The surface that the nanobody is to cover, on a cupin domain-containing protein from Myxococcia, consists mostly of strands and loops, with a mixture of hydrophobic, polar and charged side chains. Every structure described here, and every gain, loss or tie in binding, is a computational estimate rather than a measurement.

Target sequence: MTRPPPRPTIPTGDEFHVPGARVYAGPLGPAIHKRAEAMARVVYNAVHENRAFDEGDDRRGHGRDHATWVFSEEPGLEEGLFHGGLELMIDARLEPGAAIGLHRHVVTEEVYYVLEGQLSMTTVLADGREFRATLRPGDAHGVRLGEAHYGRAGAEGCRFLAVGFRSRGAGGR

Starting nanobody: QVQLQESGGGLVQAGGSLRLSCAVSGINVRNSITYWYRQAPGKQRELVAIIGRFGRTKYADSAKGRFTISRDNTKNTVYLQMDNLKPEDTAVYYCNARFFGPEYWGQGTQVTVSS

This is the structural model for those sequences.
Amino acid sequence: MTRPPPRPTIPTGDEFHVPGARVYAGPLGPAIHKRAEAMARVVYNAVHENRAFDEGDDRRGHGRDHATWVFSEEPGLEEGLFHGGLELMIDARLEPGAAIGLHRHVVTEEVYYVLEGQLSMTTVLADGREFRATLRPGDAHGVRLGEAHYGRAGAEGCRFLAVGFRSRGAGGR
Amino acid sequence: QVQLQESGGGLVQAGGSLRLSCAVSGINVRNSITYWYRQAPGKQRELVAIIGRFGRTKYADSAKGRFTISRDNTKNTVYLQMDNLKPEDTAVYYCNARFFGPEYWGQGTQVTVSS
């Protein structure tokens, strides 16, 4: 049994692997199995950049996020792989001190599960109240429709699993 | 804040061409799934074309062979090239983008195709 290949640190342009459900039906048979080398890898700068905030503000977003796209369901393109509303699953690694900018969820909900390091998350509820938590390995964070959130990785970065899914009642159902 | 601004609409004769642009600020289009929709007077909004996070494209049957969706990551802009236009293509065209959960809409641009 082969080990997954090392993740590329910085993919360039369109050089990352082809994503999506078609890999699932390939040489591993009709079951949904996906090899790590078939997963798209992207380095995002200032993920969820929010230019309403100044450079250096965590709410603007800054630093790098090394994302491995474990699953990517793209509504309209690759519908029908699952019966549920899975939209994305990302193994994300934020570099030390990198920040996810403030953004609001309007069609999907999301959970994070921390694998390594620390992640400080601030959630803005629909009524405007804010709640902050520092998450360590094994802790989880979620965001619901109408809520916004932003976060910052600790001094050693943070690796976490993100799962995004369409909610019942989202416009696209 | 994230903004999507459509442009490039206008009046064109049947058989002509237009290129619509959806200029995006506040997110990278490379990271989004971008859709073009259109809505003709008295009709439901309908999907025209999609470009995915990783460059795959898909078209409505009415657009296949005539329309091409593309993305320029350096200009942070998504395009809809519309060739061999027909009067039934007359509509307001909207771009829509999804980015890690959020969804954004543009204001729309009018396309009118005269016979």

Numbering runs sequentially along each chain, without an antibody scheme. Each step alters the incumbent, the best design so far, and substitutions always refer to the binder. The starting design cannot be placed reliably on the target, so its contacts are unknown.

We begin with Phe100Leu, which trades an aromatic ring for a smaller aliphatic group in CDR3, the third binding loop. If we introduce it, the prediction is looser binding. The variant also lacks a dependable placement, so no contact explains the loss.

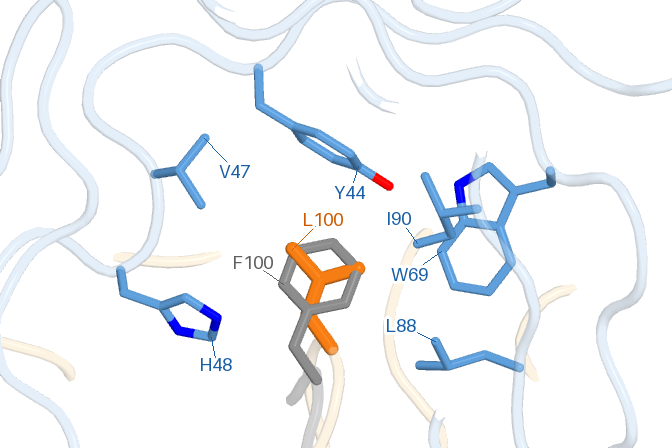
Phe100Leu near target Tyr44, His48, Trp69 and Leu88, with the old side chain gray, the new one orange and target residues blue. These views use one predicted model apiece and draw its polar contacts as dashes; the discussion ignores those that don't recur across predictions.

The next step pairs Phe54Val in CDR2 with Gly101Leu in CDR3, shrinking one side chain and adding another. Given these substitutions, the variant is expected to fall short of the incumbent. Losing a ring or a flexible glycine could be costly, but the complex is too uncertain to say.

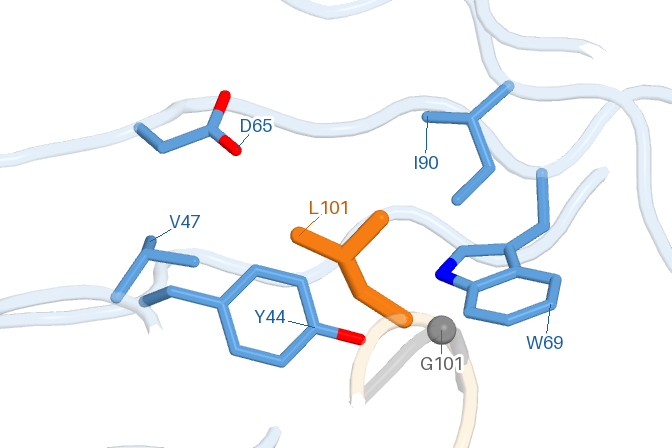
Gly101Leu near target Tyr44, Val47 and Trp69, with the old binder laid onto the new pose.

Asn31Ile and Ile33Phe add hydrophobic bulk to CDR1, while Gly52Ser adds a hydroxyl to CDR2. For this trio, the model expects binding to fall. No credible interface emerges to show why.

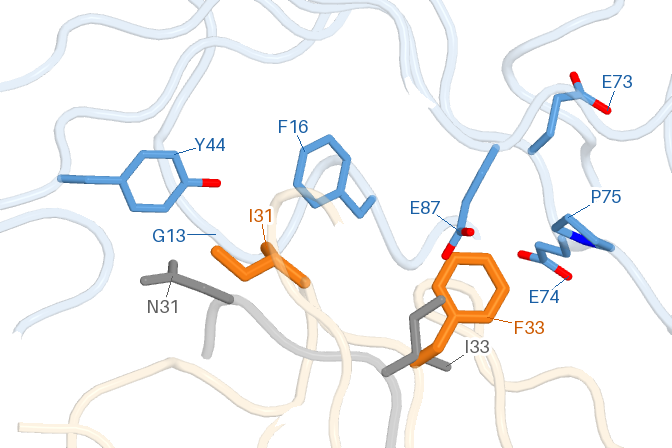
Ile33Phe and Asn31Ile near target Phe16, Tyr44, Glu74 and Pro75.

Asn31Lys adds a positive charge to CDR1, Gly52Ala adds a methyl to CDR2, and Glu103Asp shortens an acid in CDR3. Introducing them loosens predicted binding. The placement remains unresolved, and the starting design stays the incumbent.

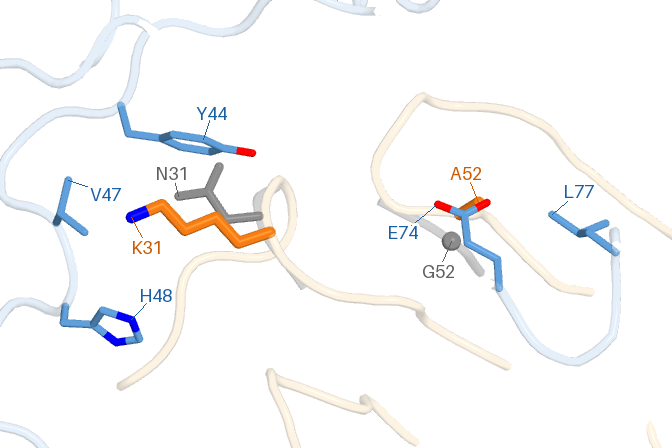
Asn31Lys and Gly52Ala near target Tyr44, His48, Glu74 and Leu77.

Arg30Tyr and Asn31Met replace polar neighbors in CDR1 with more hydrophobic ones. Given this pair, the variant is expected to surpass the incumbent, and both are carried forward. A defined interface appears: Tyr30 lies against target Pro11, Phe16 and Tyr44, and Met31 also meets target Tyr44. Covering this nonpolar patch probably anchors the loop, though we cannot divide the credit.

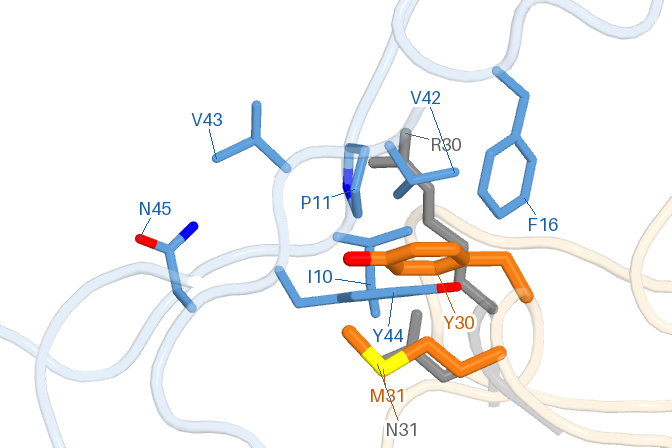
Arg30Tyr and Asn31Met near target Pro11, Phe16 and Tyr44.

Gly101Ser and Pro102Val alter CDR3, where the glycine makes a backbone hydrogen bond with target Val107 and the proline rests against target His48 and His103. The model expects binding to fall, so the pair is dropped. Both new residues merely graze the target, while binder Tyr30 loses target Phe16 and binder Arg56 loses its packing against target Glu78. Glycine and proline have unusual backbone preferences, and replacing both may reshape the loop.

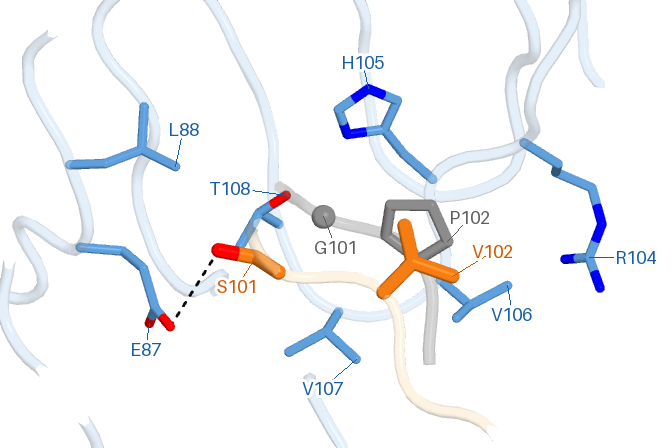
Gly101Ser and Pro102Val near target Arg104, Val106, Val107 and Thr108.

Phe100Ile replaces a ring that sits among target Tyr44, His48, Trp69 and Ile90. If we introduce it, we see tighter predicted binding, and it joins the incumbent. Ile100 nestles against target Trp69 and Leu88, and its backbone hydrogen-bonds to target His48. Binder Tyr30 gives up target Phe16 but bonds to the backbone of target Asn45, and binder Arg98 eases away from the like charge of target Arg166. Isoleucine's branched shape may seat the loop better. Smaller size is not a sufficient explanation, since leucine lost here, albeit before the CDR1 changes.

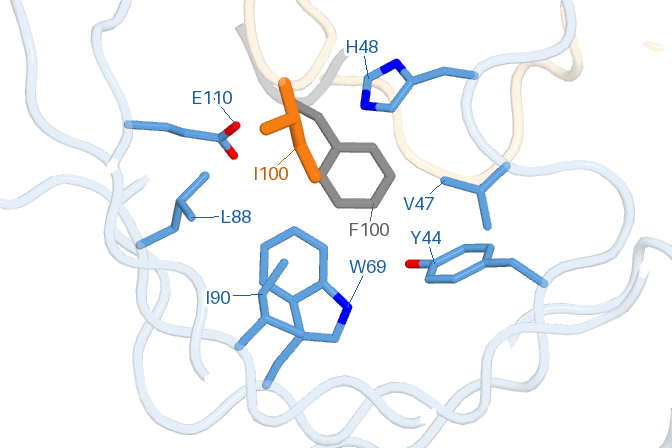
Phe100Ile near target His48, Trp69, Leu88 and Ile90.

Met31Leu changes a CDR1 side chain that leans on target Tyr44. The variant is expected roughly to equal the incumbent, and methionine stays. Leu31 keeps that contact and adds target Val47, while binder Tyr35 meets target Pro75. Either hydrophobic residue apparently serves, and extra contacts need not bring a gain.

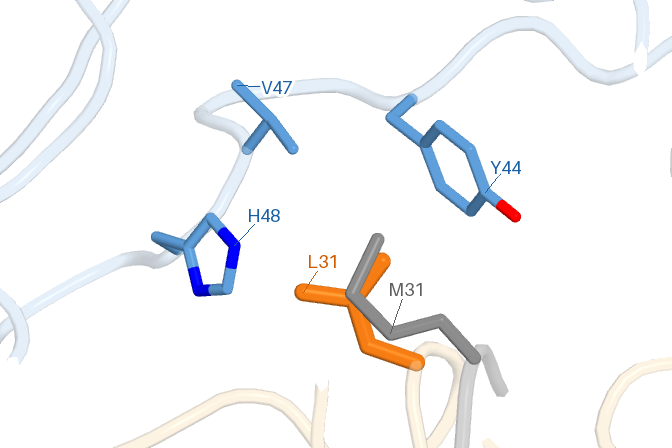
Met31Leu near target Tyr44, Val47 and His48.

Ile100His puts a polar ring where isoleucine touches target Trp69 and Leu88 and bonds through its backbone to target His48. For this substitution, the model expects binding to fall sharply. His100 hydrogen-bonds to target His48 and touches target Trp69, but loses target Leu88, and binder Arg98 again approaches target Arg166. The hydrogen bond probably cannot repay the cost of burying a polar group in a largely hydrophobic recess.

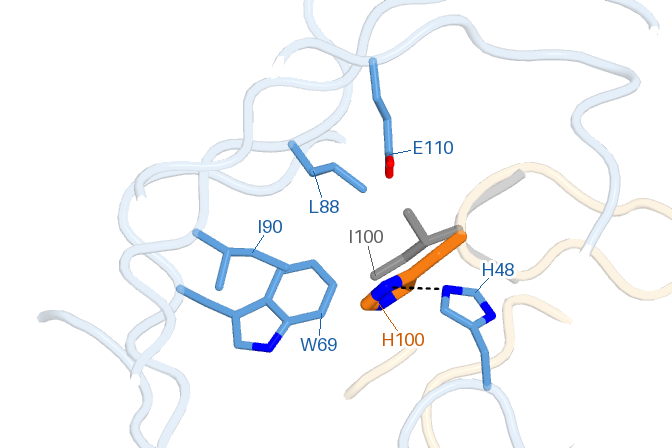
Ile100His near target His48, Trp69 and Leu88.

The next step combines Ile27Pro in CDR1 with Phe99Met and Glu103Gln in CDR3. Ile27 brushes target Glu49, Phe99 has no lasting partner, and Glu103 rests on target Val107. Introducing all three tightens predicted binding, and they are kept. Pro27 settles against target Glu49, Met99 skims target His48, and Gln103 retains target Val107. Binder Met31 gains target His48, while binder Tyr30 reaches target Val42 and moves its backbone-directed bond from target Asn45 to Val43. Proline may steady CDR1, and an amide may suit a valine neighbor better than a charge does, but neither effect is isolated.

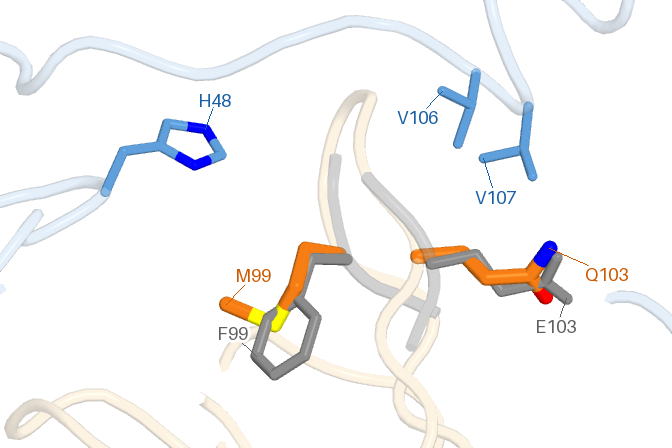
Glu103Gln and Phe99Met near target His48, Val106 and Val107.

Pro27Ala, Lys58Ala and Arg98Asn touch all three loops. Pro27 contacts target Glu49; Lys58 lies along target Leu77 and bonds to the backbone of target Gly76; Arg98 covers target Pro75 and Val107 and forms a salt bridge with target Glu87. Given these substitutions, the variant is expected to fall far short of the incumbent. Ala27 loses its partner, Ala58 keeps only target Leu77, and Asn98 offers just a hydrogen bond to target Glu87. Other CDR1 contacts also lapse. The replacements probably lack the reach, charge or rigidity of the originals.

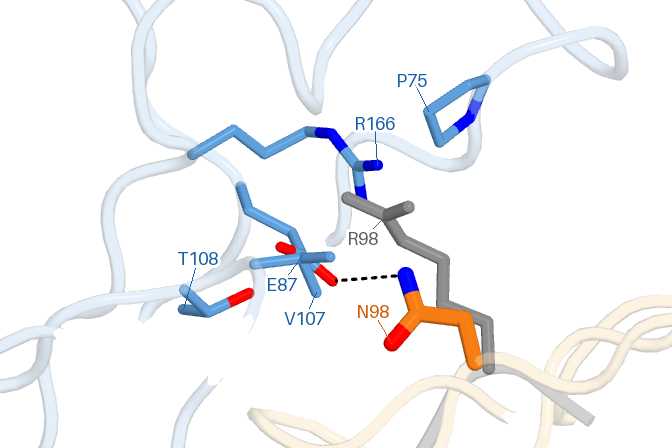
Arg98Asn near target Pro75, Glu87, Val107 and Arg166.

Tyr35Arg in CDR1 accompanies Arg56Tyr in CDR2. The tyrosine rests on target Pro75 and bonds to its backbone, and the arginine forms a salt bridge with target Glu78. The model expects binding to fall steeply. The variant can no longer be placed reliably, plausibly because both interactions with this target loop are disturbed together.

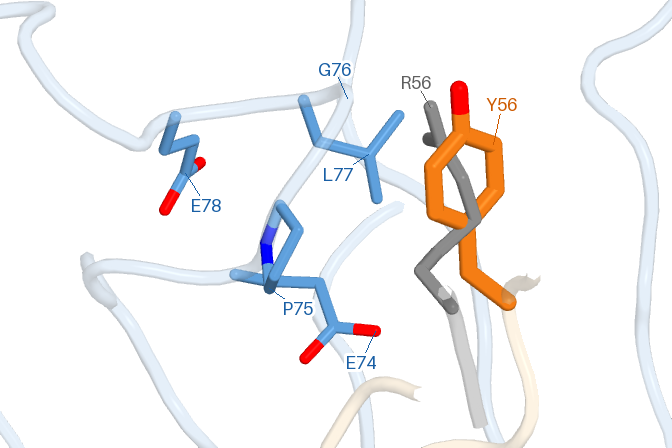
Arg56Tyr near target Glu74, Leu77 and Glu78.

Gly52Tyr and Lys58Leu alter CDR2, where Gly52 lightly touches target Glu74 and Leu77, and Lys58 contacts target Leu77 and the backbone of target Gly76. If we introduce them, predicted binding is much looser. The placement becomes uncertain. Tyrosine may crowd the target loop, and leucine has no side-chain donor to replace lysine's hydrogen bond.

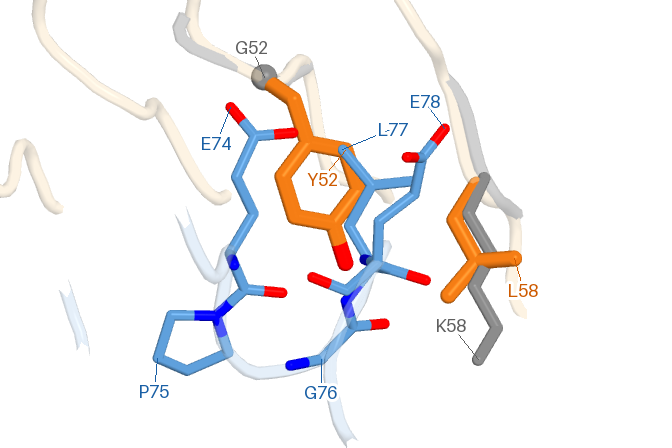
Gly52Tyr and Lys58Leu near target Glu74, Gly76 and Leu77, with the variant laid onto the earlier design's pose.

Pro102Ala, on its own, removes the CDR3 ring that meets target His48 and His103. This variant is expected to fall short of the incumbent. Ala102 only skims target Arg104, Val106 and Val107. Binder Arg53 gains target Glu74, but binder Met31 loses target His48. Alanine seems to surrender proline's packing without supplying a useful replacement.

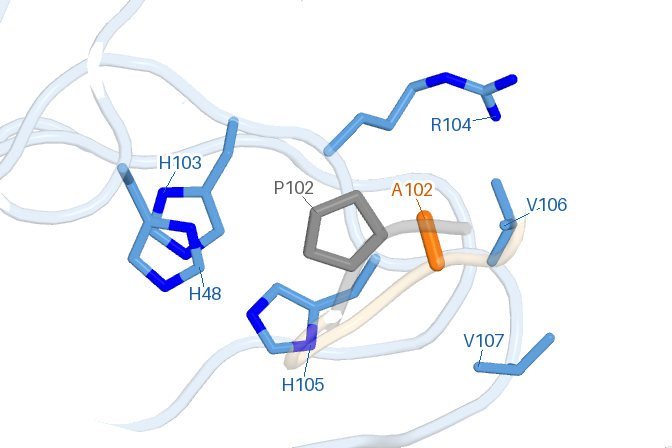
Pro102Ala near target His48, His103, Arg104 and Val106.

Tyr35His, Gly52Asn and Phe54Arg come together. Tyr35 holds target Pro75, Gly52 grazes target Glu74 and Leu77, and Phe54 lies among target Phe16, Ala40, Trp69, Ser72 and Glu74. For this combination, the model expects binding to fall heavily. No trustworthy arrangement remains. A charge in phenylalanine's largely nonpolar seat is a plausible cause, though either accompanying substitution could contribute.

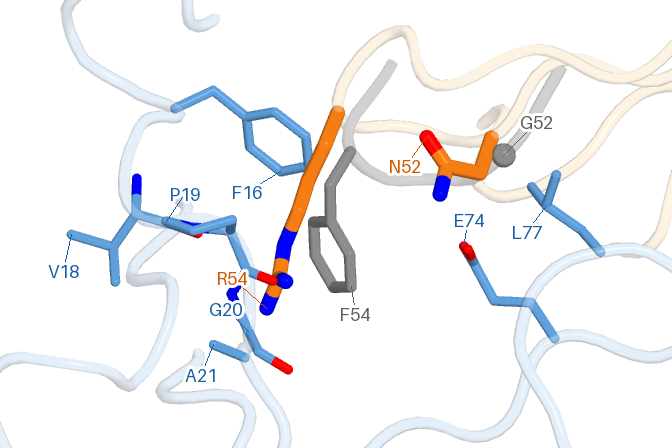
Phe54Arg and Gly52Asn near target Phe16, Pro19, Glu74 and Leu77, with the variant laid onto the earlier design's pose.

Asn28Asp and Ser32Ala in CDR1 join Pro102Thr in CDR3. Asn28 touches target Tyr44 and bonds to the backbone of target Asn45, Ser32 has no stable contact, and Pro102 meets target His48 and His103. Introducing them gives tighter predicted binding, and all are carried forward. Asp28 keeps asparagine's contacts and adds a salt bridge with target Arg7, Thr102 bonds to the backbone of target Arg104, and Ala32 remains unengaged. Binder Arg56 switches its salt bridge from target Glu78 to Glu79, and binder Ser25 bonds to target Arg51. The new polar pairings probably outweigh the lost proline packing, although their separate contributions are unknown.

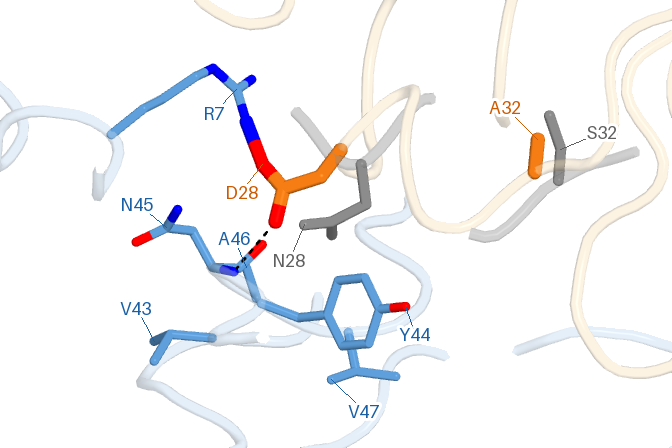
Asn28Asp and Ser32Ala near target Arg7, Tyr44 and Asn45.

Phe54Glu in CDR2 is combined with Arg98Asn and Thr102Ser in CDR3. Phe54 contacts target Phe16, Pro19, Ala40, Trp69 and Ser72; Arg98 spans target Pro75, Val107 and Glu87, close to target Arg166; Thr102 bonds to the backbone of target Arg104. Given these substitutions, the variant is expected to fall far short of the incumbent. The binder shifts. Glu54 bonds to target Ser72 and Glu74 but leaves the aromatic residues, Asn98 and Ser102 make only glancing contacts, and binder Ile100 loses its bond to target His48. Relieving the repulsion from target Arg166 apparently cannot offset these combined losses.

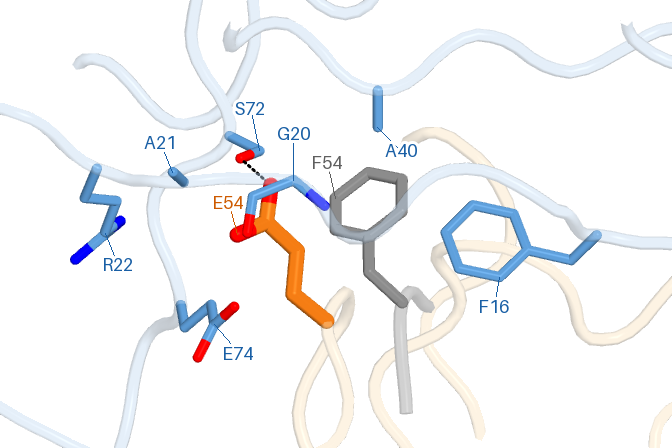
Phe54Glu near target Phe16, Gly20, Ser72 and Glu74.

The best design therefore carries Ile27Pro, Asn28Asp, Arg30Tyr, Asn31Met, Ser32Ala, Phe99Met, Phe100Ile, Pro102Thr and Glu103Gln. It is predicted to bind far better than the start, through a confidently modelled interface.

Best design: QVQLQESGGGLVQAGGSLRLSCAVSGPDVYMAITYWYRQAPGKQRELVAIIGRFGRTKYADSAKGRFTISRDNTKNTVYLQMDNLKPEDTAVYYCNARMIGTQYWGQGTQVTVSS

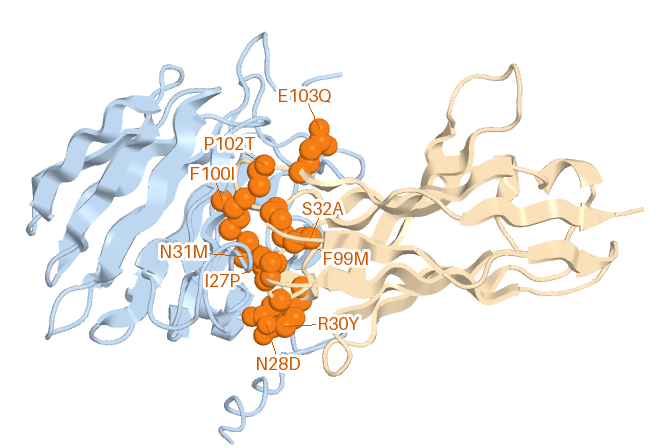
The whole final complex, with the target pale blue, the binder pale orange and side chains that differ from the start as orange spheres.

The predictions favor hydrophobic contacts bordered by well-placed polar ones. Around target Tyr44, they favor tyrosine at binder position 30 and methionine or leucine at 31, with proline at 27 and an aspartate at 28 that reaches target Arg7. Target Trp69 is best served by isoleucine at binder position 100 and phenylalanine at 54. The target loop from Glu74 to Glu79 suits binder Tyr35, Arg56 and Lys58, with glycine at 52. In CDR3, the favored residues are arginine at 98 for target Glu87, and glycine at 101 and threonine at 102 for bonds to the target backbone between Arg104 and Val107.

The predictions disfavor histidine at binder position 100 and alanine at 102, each tested alone. Charges at 54, side chains at 52 or 101, and a shortened residue at 58 or 98 also appear best avoided, though that evidence comes only from combined substitutions.